# Editing a minibinder against a Sphingomonas helix-turn-helix regulator

A lone tryptophan sits in a loop of the target, a helix-turn-helix transcriptional regulator from Sphingomonas, beside a helix that mixes nonpolar and acidic side chains. The binder is a 78-residue minibinder. Nothing here is measured, and all structures and effects on binding are computed predictions.

Target sequence: MTAMPSPDTIRERIKFLAAQRGTTLLDLSKRIGRNEAYLQQFIERGSPRRLREDDRLHLAMALDVDERLLGARDPWSPIDASAEVQLALI

Starting binder: MSLKEKFIELIRALRKEYGDDAVEKVAKLSDKRLRELLREVGAKEVPELAKLSDEEVRQIRRMALIAEFAMRQARMAA

Computed backbone of the complex, before any changes:
């Protein structure tokens, strides 16, 4: 069994993924519906110690990665991106 | 009826009252309030919604969170 990644590992992953996608923590914070300093505080101040599940879900979607990379046990993954299309067909 | 189909039926029922805001309404609810809404819709239209487990209610809420975010992203890209 592999241990869940530590909060610090998750913080480093978010920084890496943001840079890889040419975006910023400020823009990502706004995209997930939080104040613009939210991810900077999480990453640089360590507050909160862990992301809330809703925020983690939206962040995984914004970064287009499997939620398990951000510590999820019930992962969303990019393969689920069709949910909006299904709702539009209603 | 699969859980995804139950979610779709919930949204279809809610669109009658909330229109395009139906998904957002579900996404903003706590699990407790969502169960209350599911019971109400179940009593009116979709009986299967009244009997969901706690995990199924949680998953319904997550489906709404996913859909709401995806719809917002699509609008920003347009």

Each variant makes one edit to the template, the best design so far.

## Lysine 4 to arginine

Lys4, in the binder's first helix, has no steady target contact. How does arginine here affect recognition?

Predicted recognition looks essentially the same, so the template stays. Arg4 forms a salt bridge with target Glu84 and rests against Leu87, while binder Gln73 hydrogen-bonds to target Arg31, all without evident benefit.

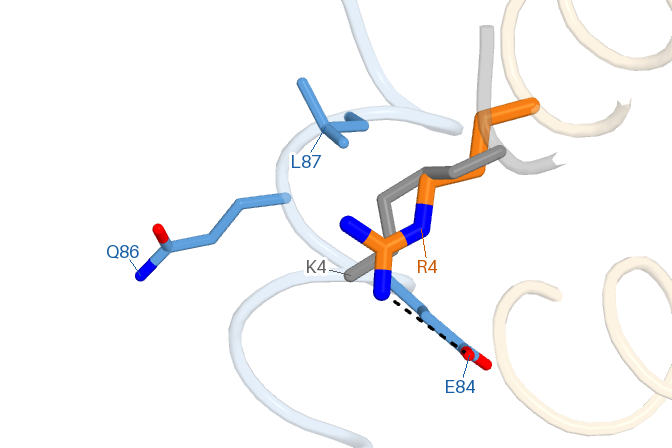
Lysine 4 to arginine, with the old side chain gray, the new one orange, and target Glu84, Gln86 and Leu87 blue. Here and below, any dashes link polar atoms that lie close in one sampled model; the description keeps to bonds found in a majority of the models.

## Leucine 65 to glutamine

Leu65, in the binder's fourth helix, nestles against target Asp54 and Leu57, and its backbone hydrogen-bonds to His58. Is the glutamine variant a stronger binder?

No, it is predicted to be far weaker and has no reliable placement. A polar amide probably cannot replace leucine's close nonpolar fit.

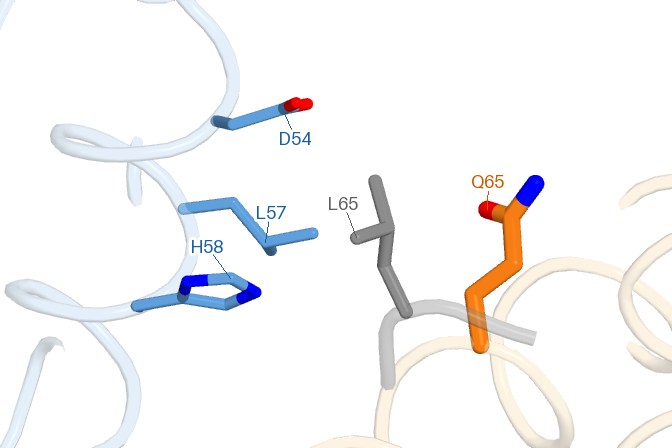
Leucine 65 to glutamine, with target Asp54, Leu57 and His58.

## Arginine 72 to serine

Further along that helix, Arg72 only grazes target Arg31 and His58. Is serine likely to make the binder stickier?

No, it is expected to be less sticky, and its position on the target becomes uncertain. Arginine's reach or charge may matter more than its light contacts suggest.

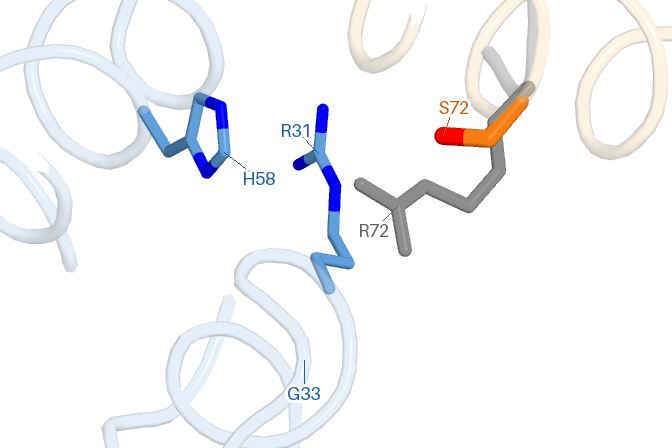
Arginine 72 to serine, overlaid on the template's pose, with target Arg31, Gly33 and His58.

## Glutamine 73 to leucine

Next door, binder Gln73 just brushes target Arg31. What does leucine do to recognition?

Predicted recognition suffers, and no dependable pose emerges. Leucine's side chain cannot accept a hydrogen bond from arginine, which may explain the loss.

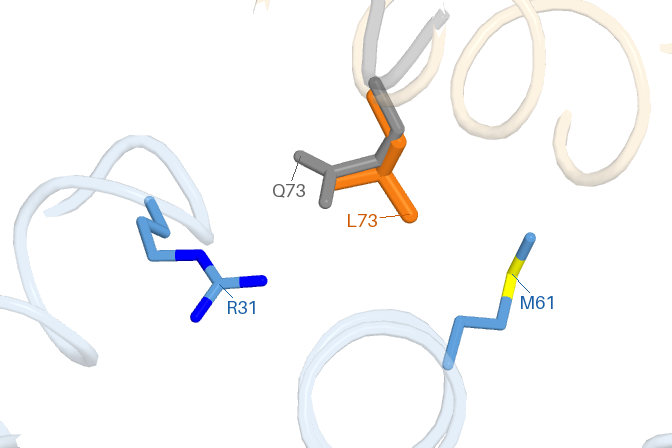
Glutamine 73 to leucine, with target Arg31 and Met61.

## Alanine 67 to valine

Ala67, also in the binder's fourth helix, makes no lasting target contact. Does the valine variant bind more strongly?

Yes, it is predicted to be stronger and becomes the template. Val67 meets target Ser82 and Val85, plausibly filling space that alanine leaves empty. Elsewhere, binder Lys4 gains a salt bridge to target Glu84, and binder Arg62 loses its hydrogen bond to the backbone of target Asp74.

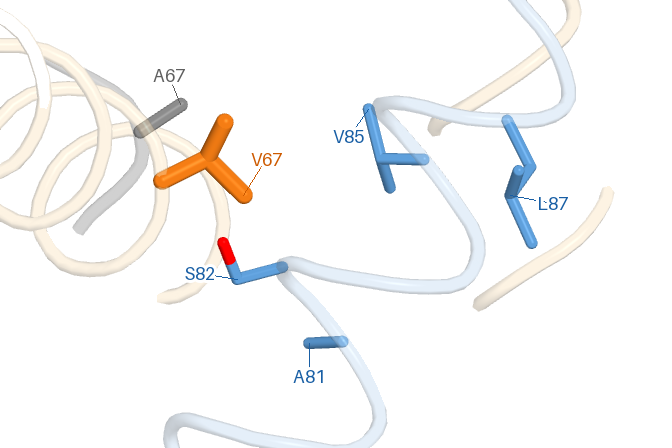
Alanine 67 to valine, with target Ala81, Ser82, Val85 and Leu87.

## Arginine 72 to aspartate

Binder Arg72 still skims target Arg31 and His58. Would aspartate make the binder stickier?

No, it is modelled as far less sticky, with no trustworthy placement. Shortening the side chain and reversing its charge may be especially costly at a site rich in acidic residues.

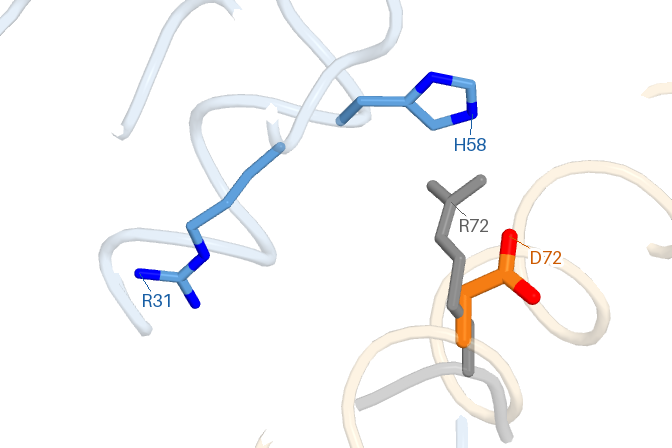
Arginine 72 to aspartate, with target Arg31 and His58.

## Leucine 65 to glycine

Binder Leu65 lies against target Asp54 and Leu57, with a backbone hydrogen bond to His58. How does recognition fare with glycine?

It suffers greatly in the prediction, and the pose is unresolved. Removing the side chain probably leaves a cavity and may loosen the helix.

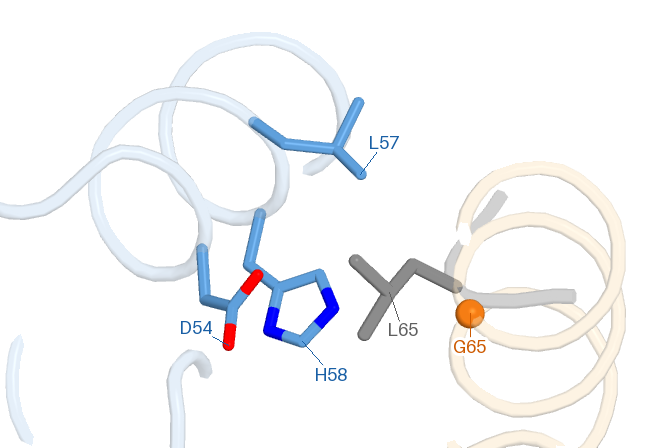
Leucine 65 to glycine, with target Asp54, Leu57 and His58.

## Glutamine 73 to tyrosine

Binder Gln73 has only glancing contact with target Arg31. Is the tyrosine variant a stronger binder?

No, computed binding is far weaker, without a convincing pose. Tyrosine can hydrogen-bond, but its rigid ring may fit poorly where a flexible polar side chain sits comfortably.

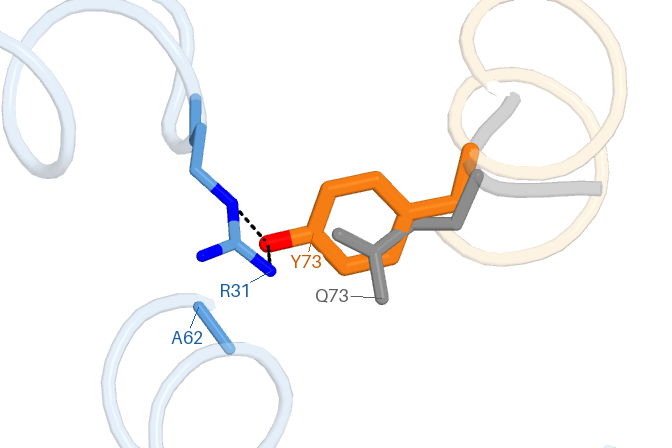
Glutamine 73 to tyrosine, with target Arg31 and Ala62.

## Valine 67 to tryptophan

Binder Val67 touches target Ser82 and Val85. Is tryptophan likely to be stickier?

No, it is predicted to be less sticky. Trp67 leans on target Ala88 instead, suggesting that the ring is too large for valine's niche.

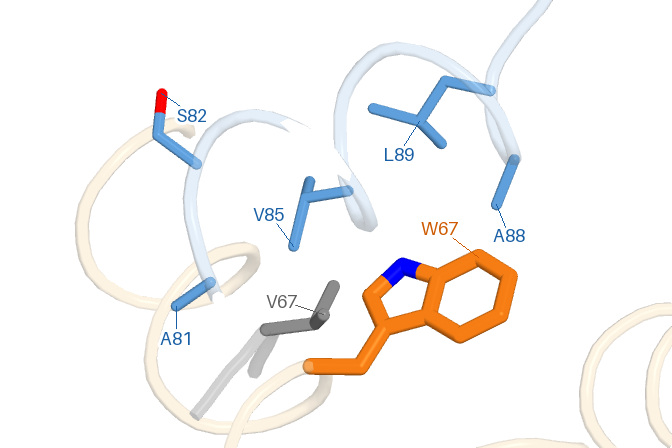
Valine 67 to tryptophan, with target Ala81, Ser82, Val85, Ala88 and Leu89.

## Valine 67 to arginine

The template keeps Val67 against target Ser82 and Val85. What is the effect of arginine on recognition?

Modelled recognition suffers. Arg67 hydrogen-bonds to the backbone of target Leu87 and touches Leu89. Binder Arg62 regains its bond to the backbone of target Asp74, while binder Lys4 stops packing against target Glu84. The new contacts apparently do not make up for valine's compact fit.

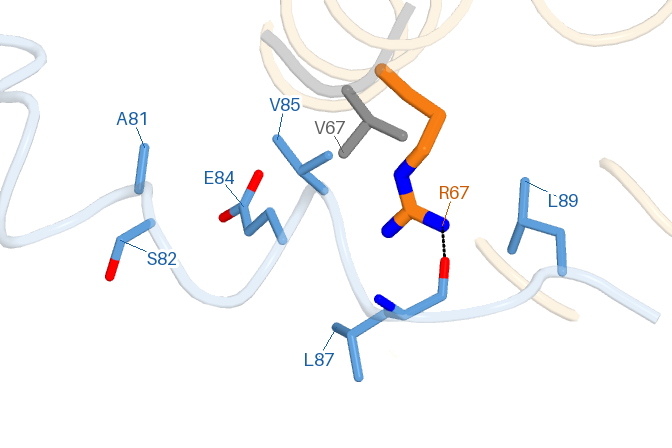
Valine 67 to arginine, with target Ala81, Ser82, Glu84, Val85, Leu87 and Leu89.

## Isoleucine 66 to arginine

Ile66, in the binder's fourth helix, sits on the nonpolar patch of target Leu57, Met61 and Trp76. Does the arginine variant bind more strongly?

Yes, predicted binding is stronger, and the edit joins Val67 in the template. Arg66 keeps all three partners and adds packing and a salt bridge with target Glu84. Its hydrocarbon stem probably stands in for isoleucine while its charged tip reaches the acid.

The binder also shifts. Its Phe7 and Val67 meet target Leu87, and its Arg72 meets target Gly33, while its Lys4 leaves target Glu84 and its Val67 leaves target Val85.

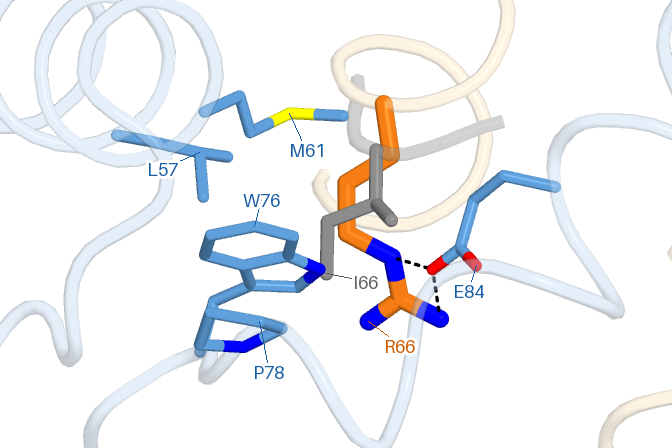
Isoleucine 66 to arginine, with target Leu57, Met61, Trp76, Pro78 and Glu84.

## Arginine 33 to glutamate

Arg33, in the binder's third helix, has no persistent target contact. Is glutamate likely to make the binder stickier?

No, it is expected to be less sticky. Glu33 finds no steady partner either, yet binder Val67 loses contact with target Ala88, as does binder Arg72 with target Gly33. The contacts do not explain this distant effect.

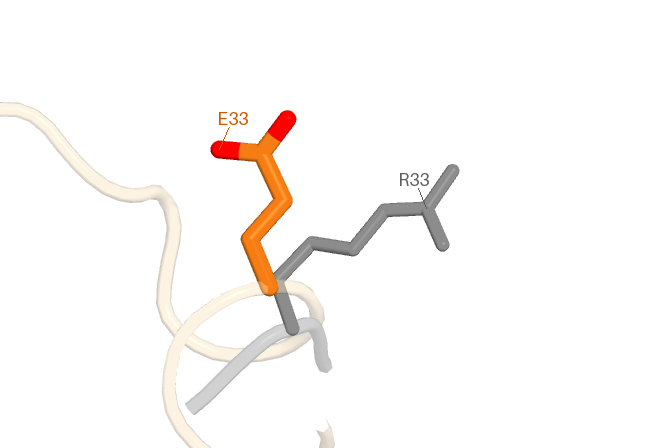
Arginine 33 to glutamate, with no target residue close enough to draw.

## Lysine 4 to arginine, alongside Arg66 and Val67

Binder Lys4 now only grazes target Ala83. How does arginine affect recognition in this setting?

Computed recognition is about the same, and lysine stays. Arg4 lies against target Glu84 and forms a salt bridge, which perhaps adds little because water competes for both charges.

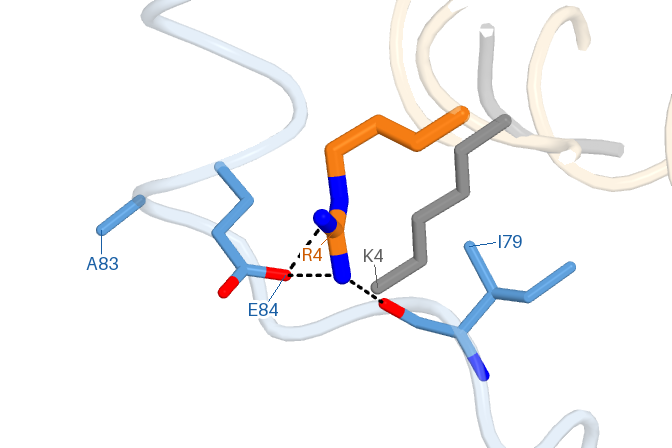
Lysine 4 to arginine, with target Ile79, Ala83 and Glu84.

## Leucine 65 to asparagine

Binder Leu65 retains its packing with target Asp54 and Leu57 and its backbone bond to His58. Is the asparagine variant stronger?

No, it is predicted to bind far more weakly and cannot be placed reliably. Asparagine branches much as leucine does, so polarity is the likely problem.

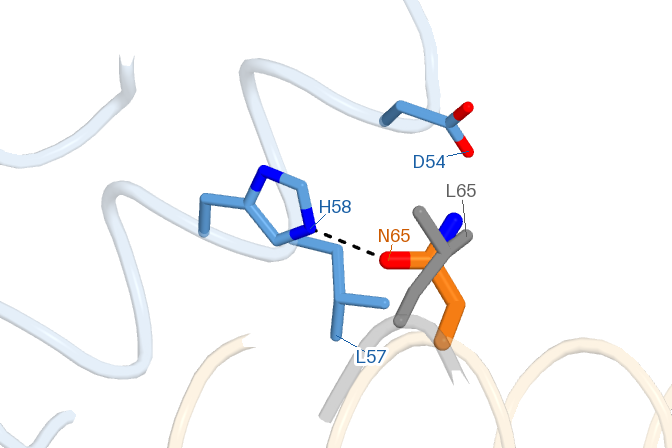
Leucine 65 to asparagine, with target Asp54, Leu57 and His58.

## Methionine 76 to leucine

Met76, near the end of the binder's fourth helix, rests on target Arg31. Would leucine make the binder stickier?

Yes, it is modelled as stickier, and the edit enters the template. Leu76 keeps that contact, and binder Arg72 now settles against target Arg31 and Ile32. The less flexible leucine may steady this end of the interface.

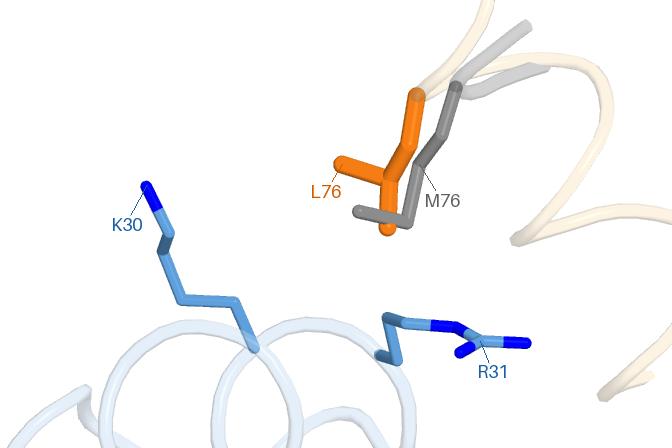
Methionine 76 to leucine, with target Lys30 and Arg31.

## Leucine 65 to phenylalanine

Binder Leu65 now presses against target Asp54, Leu57 and His58, keeping its backbone bond to the histidine. What does phenylalanine do to recognition?

Predicted recognition suffers badly, with no credible pose. Being nonpolar is apparently not enough here, and leucine's size and shape seem to matter too.

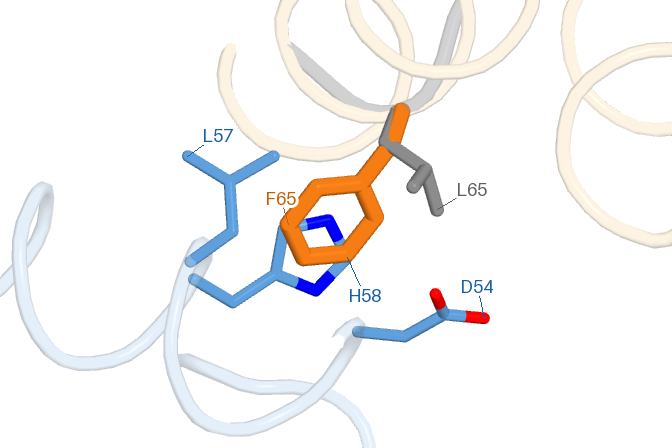
Leucine 65 to phenylalanine, overlaid on the template's pose, with target Asp54, Leu57 and His58.

## What does this target want from a binder?

The best design combines alanine 67 to valine, isoleucine 66 to arginine and methionine 76 to leucine. It is predicted to bind far better than the start, through a confidently modelled interface.

Final binder: MSLKEKFIELIRALRKEYGDDAVEKVAKLSDKRLRELLREVGAKEVPELAKLSDEEVRQIRRMALRVEFAMRQARLAA

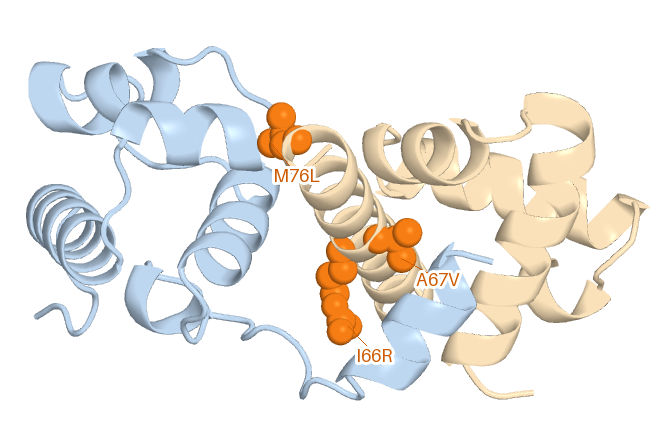
The final complex, with the target pale blue, the binder pale orange and the changed side chains as orange spheres.

The predictions favor an interface carried by the binder's fourth helix. At its center are Leu65, against target Asp54, Leu57 and His58, and Phe69, against target His58, Met61 and Ala62. Position 66 suits arginine, which spans the patch around target Trp76 and pairs with Glu84. Position 67 suits a compact nonpolar valine. Around target Arg31, the favored binder residues are long Arg72, hydrogen-bonding Gln73 and nonpolar Leu76.

Binder Arg58, Arg61 and Arg62 meet the target's acidic Glu53, Asp54, Glu67 and Asp74, while binder Phe7, Ile8, Ile11 and Met71 cover its nonpolar tail. These roles, like that of Phe69, rest on modelled contacts alone.

The predictions argue against polar, tiny or aromatic residues at binder position 65, large ones at 67, short or acidic ones at 72, leucine or tyrosine at 73, and charge reversal at 33.